# Changing a minibinder's interface with a tetratricopeptide repeat protein

The target was a tetratricopeptide repeat protein from Nitrobacteraceae: MNQPEKSILADQASKIACGDQDVSLMKLRDVIGKVSEWGKEYPIFLTLQLRTGGLSTALREFGAMCLRAENYELAVDVFLAAVSMQPDDCWLWRKLGCAYQGALHEHLALQCSRRALDLHSSHADIRLQYDVLLRDEGRAKQAEIVFQQAPRSIV

The starting design was a 90-residue helical minibinder: MSLEEKKKQFSEEDKEEFIKEYEKKLEKLEKAIKELKEEGVNLKKYLGEIYFMLAFSIGENAGLFIAFGYDPEEILEEAKERIKKIVEEK

Backbone model:
């Protein structure tokens, strides 16, 4: 890297991808606090997520709920934490990219998409293709079945 | 490309792997529910919350379910019945 100003954002993404301990512990603590507050409303949901896959599973699902609620700034925080715990999960990088795109951080969204493609697995490749091609149909159906089951307040 | 043409891009092996992964996740959830029941948690009180969790999780993959020829509503109802059975079992 010959240019000192070369993409500070690329350096941040690399640190996060490697689980860098210099990523703010205050930010991680804040995210965990918000998951815990949500868990007071949905204690069984949170408990089952923790039992089936630990904190990383709880972060995945909470982040997905943030995206659905169009709370993109919180979704970024949550998926950054999730990616720091599982940096090889291409689904998490894709979702972080979706969150950045919603938060209007297009260059970071592109970097996340590249990282997800670099990490691909056979199933993740199919999932990426389907999310792009069937997004509107899948989102419409998800809205339908979630609405039928949902309590009123999520995030 | 039409939805029918998109469905033809995936092999039967991809379909089988997808549904097998879903079954593994559901089985892990069922195990966790049984464990909470044994620990004395009143899961009947929380069935609505569990159904919401199922709907959200299945809905995140609704496009893939549809593409592989599954109906997400039928998948959800089958999962709800399996969980209800565990929760209401003595």

In the starting model, binder helices 2 and 3 covered a hydrophobic patch formed by target I44, F45, L48 and M65, flanked by R51 and R68. Further contacts reached the target's C-terminal region, from I126 to I154. None of these binders was made or assayed; all structures and outcomes were computed. Each variant was compared with the baseline, the best design up to that point.

## K34→E, L43→P, F52→L, M53→D

Engineered into the starting design, these changes greatly loosened predicted binding and left no reliable pose. Binder L43 had rested on target I44, while binder F52 and M53 shared target F45. A charge in that greasy patch or a proline in helix 3 could each have been responsible.

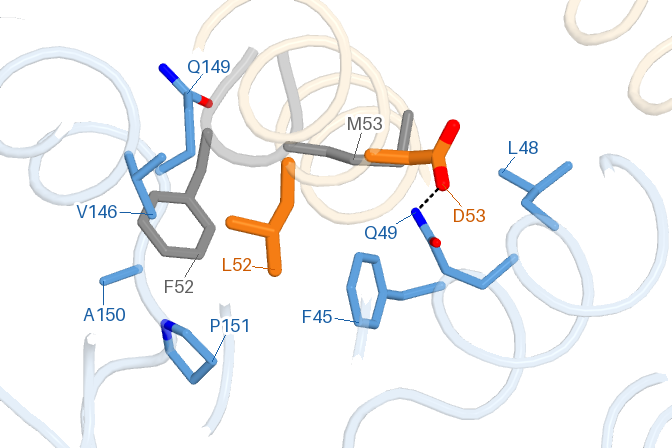
Binder F52→L and M53→D, old side chains gray and new orange, with target residues including F45, L48 and V146 in blue. These views use one predicted model apiece and draw its polar contacts as dashes; some don't hold up in repeat predictions, and the text doesn't count them.

## L36→D, Y46→W, E60→W, A62→D

The model returned severely impaired binding for this set and could not place the binder with confidence. Binder L36 had lain against target T47, L48 and R51, and binder Y46 against target I44. Even with an arginine nearby, aspartate was probably a poor substitute for leucine's nonpolar surface.

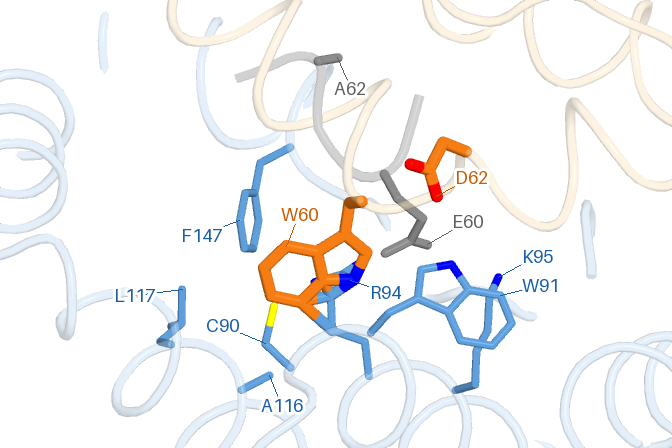
Binder E60→W and A62→D, with target residues including W91, R94 and K95.

## Q9→L, G63→D, L64→K, I66→K

Applied to the baseline, these changes were predicted to be highly detrimental, with no convincing pose. Binder L64 had contacted target Y130, and binder I66 target K141. Three new charges on helix 3, including a lysine near target K141, may have made that surface harder to bury.

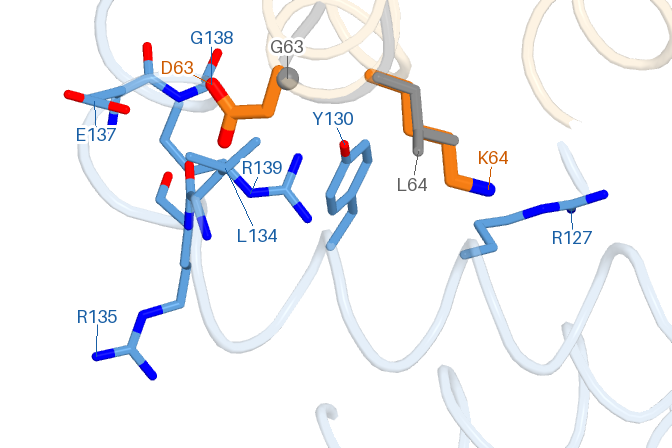
Binder L64→K and G63→D laid onto the earlier pose, with target Y130, L134 and G138.

## I58→L, E60→K, L64→I, E73→L

In this variant, the modelled interaction was much weakened and the binder shifted. Binder K60 paired with target E61, replacing a hydrogen bond to target Q142, but position 73 lost its salt bridge to target K141. Contacts with target Y130 and L133 also went, and one new ion pair apparently could not compensate.

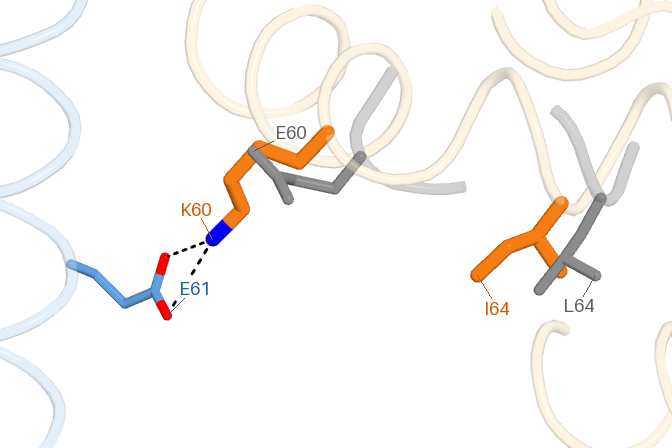
Binder E60→K and L64→I with target E61, the old binder laid onto the new pose.

## F10→L, G59→L, A62→H, E73→V

Built into the baseline, this set loosened predicted binding. Binder L59 reached target R68, Q142 and V146, but the salt bridge to target K141 and hydrogen bonds to target L133 and Q142 disappeared. Binder F56 also left target V146, suggesting that the added bulk displaced existing contacts.

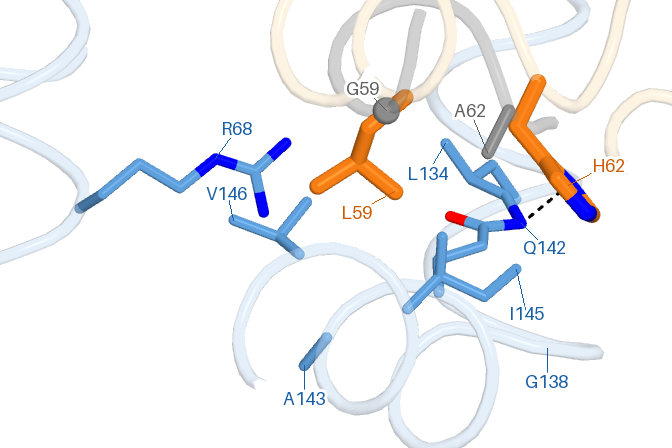
Binder G59→L and A62→H, with target R68, Q142 and V146.

## K6→Y, Q9→L, L26→F, L29→T

The model reported improved binding here, and all four changes entered the baseline. Binder Y6 settled against target L128, whereas the lysine had hydrogen-bonded to the backbone of target L133. Binder T29 gave up target L48 and only grazed target T52, which binder K28 now contacted. Binder L9 and F26 made no steady contact, and binder F52 released target A150 and I154. An aromatic ring against leucine was a plausible gain, though no change was isolated.

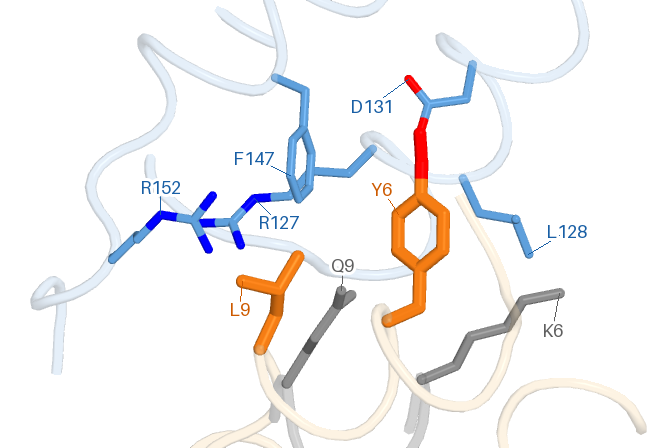
Binder K6→Y and Q9→L with target R127, L128 and D131, the old binder laid onto the new pose.

## E27→K, I33→L, I50→L, I66→K

Added to the new baseline, these changes were predicted to be beneficial and were carried forward too. Binder L33 and L50 kept their respective target partners, L48 and I44, and neither lysine made steady contact. The pose shifted, with binder L36 exchanging target L48 for R51. Leucine suits helices better than β-branched isoleucine, which may have helped, but the contacts alone did not explain the gain.

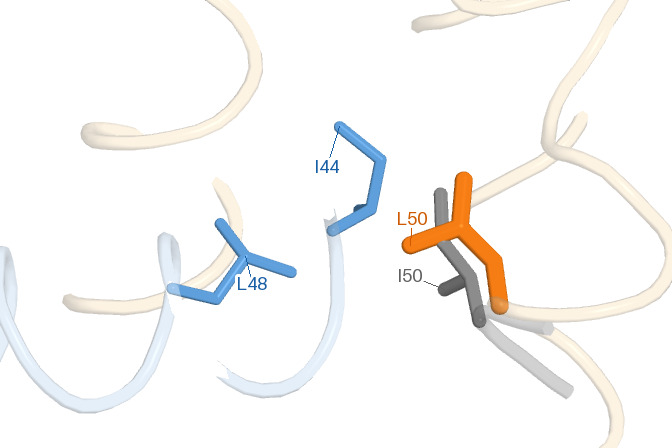
Binder I50→L, with target I44 and L48.

## Y6→N, E39→Y, F56→M, E60→D

In this variant, the predicted interaction was greatly weakened and the pose became uncertain. In the updated baseline, binder Y6 hydrogen-bonded to target D125, binder E39 paired with target R51, and binder E60 bridged target R68 and K95. Aspartate kept the charge at 60 but may have lacked the reach, while methionine at 56 removed a ring covering target F45, A64, M65 and R68.

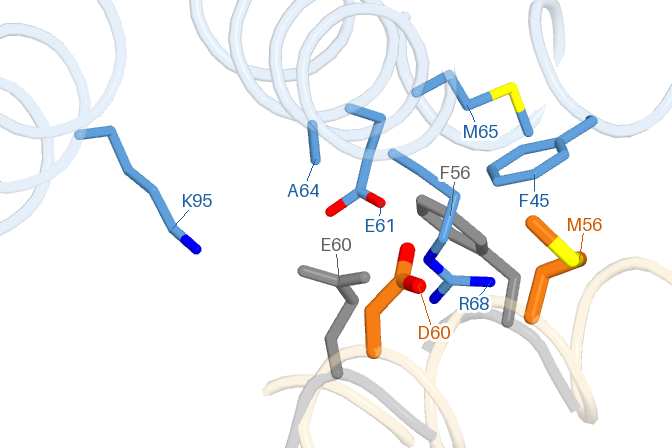
Binder F56→M and E60→D laid onto the earlier pose, with target F45, R68 and K95.

## A32→S, L36→I, E49→M, F52→Y

Introduced together, these changes sharply loosened computed binding, leaving no trustworthy pose. Binder E49 had hydrogen-bonded to the backbone of target I44 and F45. Methionine cannot reproduce a carboxylate's hydrogen bonds, so a locating contact was probably lost.

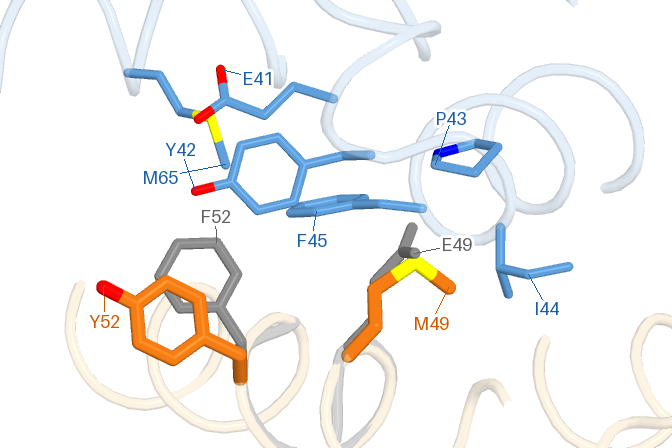
Binder E49→M and F52→Y laid onto the earlier pose, with target Y42, I44, F45 and M65.

## L9→Q, L33→M, L36→Y, F52→Y

The model gave badly impaired binding and no dependable placement. Binder F52 had nestled among target Y42, F45 and M65, where an added hydroxyl might be hard to accommodate. Tyrosine at binder position 36 could also have crowded target T47 and R51.

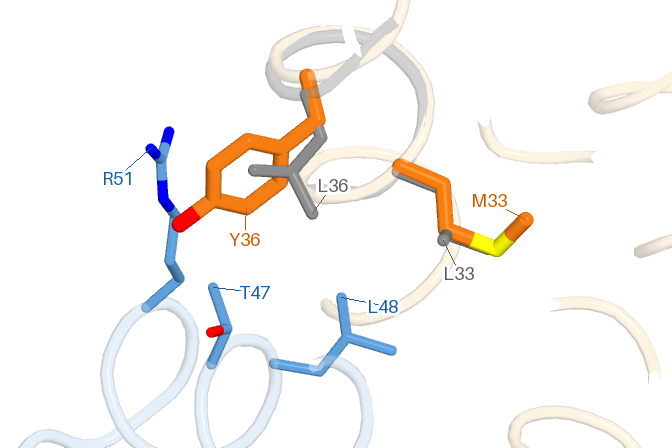
Binder L36→Y and L33→M laid onto the earlier pose, with target T47, L48 and R51.

## L9→F, F10→Y, F52→Y, F56→M

Applied to the baseline, this set was predicted to be strongly detrimental. In a shifted pose, binder Y10 still met target A124, but binder Y52 kept only target Y42, and binder M56 only target R68. Both had left target F45 and M65, which likely undermined the hydrophobic core of the interface. Binder Y6 also lost target D125.

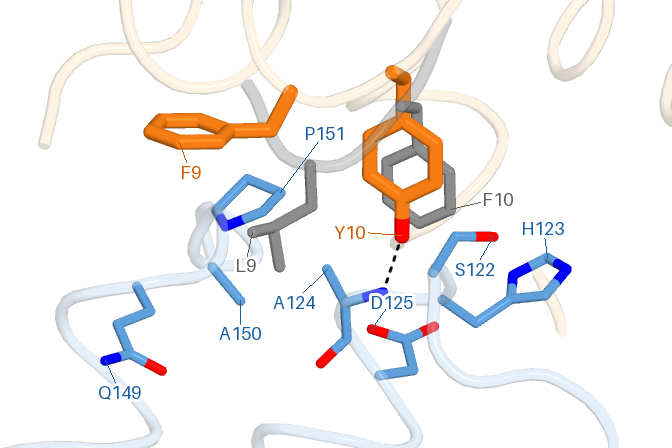
Binder F10→Y and L9→F with target H123, A124 and D125, the old binder laid onto the new pose.

## F10→E, E49→D, L50→M, S57→N

Here the computed interaction was far weaker, and no clear pose emerged. Shortening binder E49 by one methylene may have pulled its carboxylate away from the target backbone. Binder F10→E also put a charge where a ring had covered target A124.

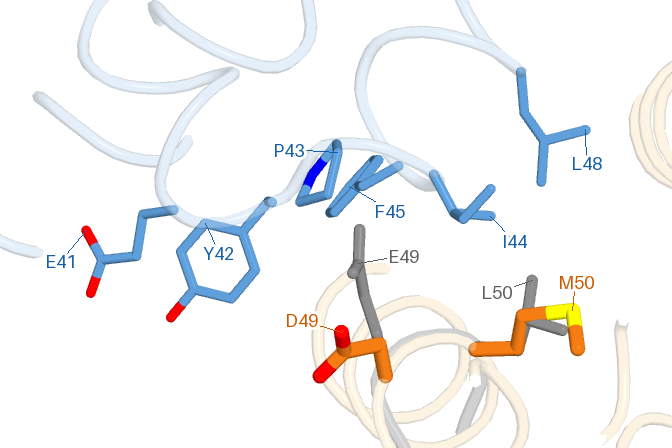
Binder E49→D and L50→M laid onto the earlier pose, with target Y42, I44 and F45.

## L9→I, E39→S, F52→L, E60→M

Engineered into the baseline, these changes greatly loosened predicted binding and left the pose unresolved. They removed two binder acids that had paired with target R51, R68 and K95, along with the ring at position 52. Charge pairing and packing probably both suffered.

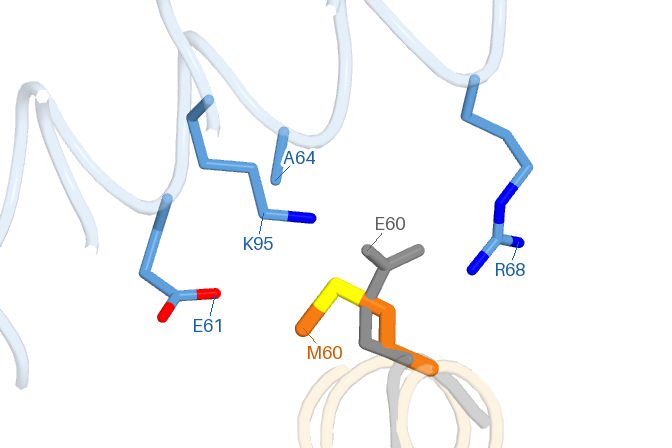
Binder E60→M laid onto the earlier pose, with target E61, A64, R68 and K95.

## L9→Y, F10→M, K28→Q, L36→V

The model indicated impaired binding, with a shifted pose. Binder Y9 and M10 moved from target A124 to I126 and Y130, respectively, and binder Y6 traded its hydrogen bond with target D125 for packing on target Q129, Y130 and L133. Binder V36 lost target T47, and binder Q28 only brushed target T52. The new packing seemingly did not repay those losses.

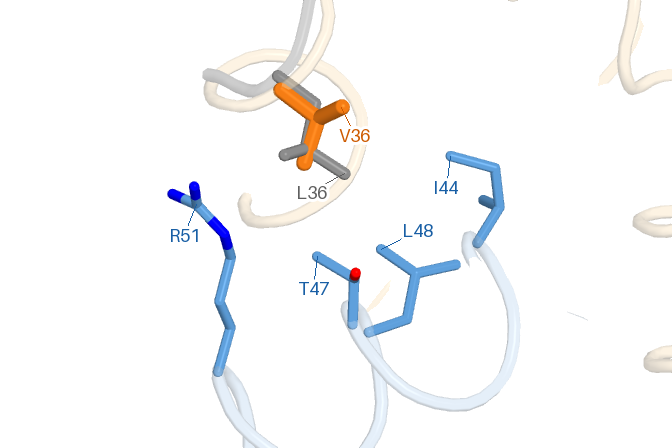
Binder L36→V with target T47, L48 and R51, the old binder laid onto the new pose.

## F10→N, T29→E, M53→I, L64→Y

This combination was predicted to be very detrimental, and the binder could not be placed reliably. Binder M53 had spanned target F45 and L48, a fit that the shorter, branched isoleucine might not reproduce. Binder T29→E also introduced a charge near target L48.

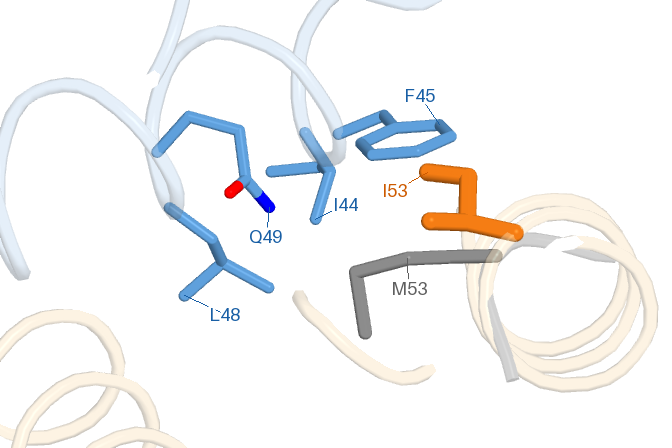
Binder M53→I laid onto the earlier pose, with target I44, F45, L48 and Q49.

## L9→K, L50→I, F52→L, E74→K

In this variant, the modelled interaction was greatly weakened and the binder moved. Binder I50 retained target I44, but binder L52 exchanged target F45 and M65 for A150, P151 and I154. The binder's N-terminal segment also lost contacts with target A124, D125 and L128. Leucine at 52 may have been unable to hold the central patch as phenylalanine had.

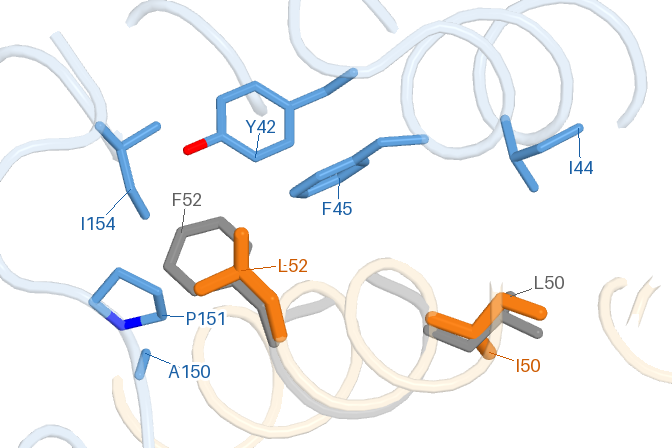
Binder F52→L and L50→I with target Y42, I44, F45 and P151, the old binder laid onto the new pose.

## The final design and what the target favors

The best design combined K6→Y, Q9→L, L26→F and L29→T with E27→K, I33→L, I50→L and I66→K. It was predicted to bind far better than the start, with a confidently modelled interface.

Its sequence was: MSLEEYKKLFSEEDKEEFIKEYEKKFKKTEKALKELKEEGVNLKKYLGELYFMLAFSIGENAGLFKAFGYDPEEILEEAKERIKKIVEEK

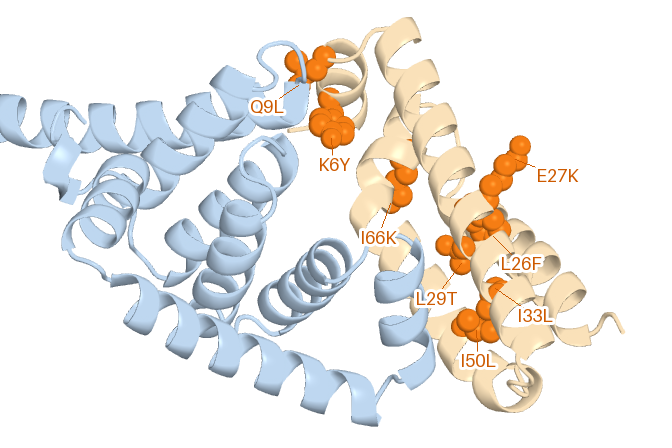
The final complex, target pale blue and binder pale orange, with side chains that differ from the start as orange spheres.

Because changes always came in groups, preferences at single positions remain inferences. The predictions favored a hydrophobic binder face, with F52 and F56 over target F45 and M65, and M53 across target F45 and L48. Binder Y46 and L50 covered target I44, binder L33 met target L48, and binder L36 lay on target T47 and R51.

Around that core they favored glutamates: binder E49 for the backbone of target I44 and F45, binder E35 and E39 for target R51, and binder E60 for target R68 and K95. At a second patch, binder Y6 hydrogen-bonded to target D125, while nonpolar binder M1, L9 and F10 covered target L128 and A124.

The predictions argued against shortening or neutralizing the acids at binder positions 49 and 60, removing the acid at 39, replacing either central phenylalanine, or putting charges into the hydrophobic face. Even conservative changes such as F52→Y and E49→D appeared only in variants predicted to bind far worse.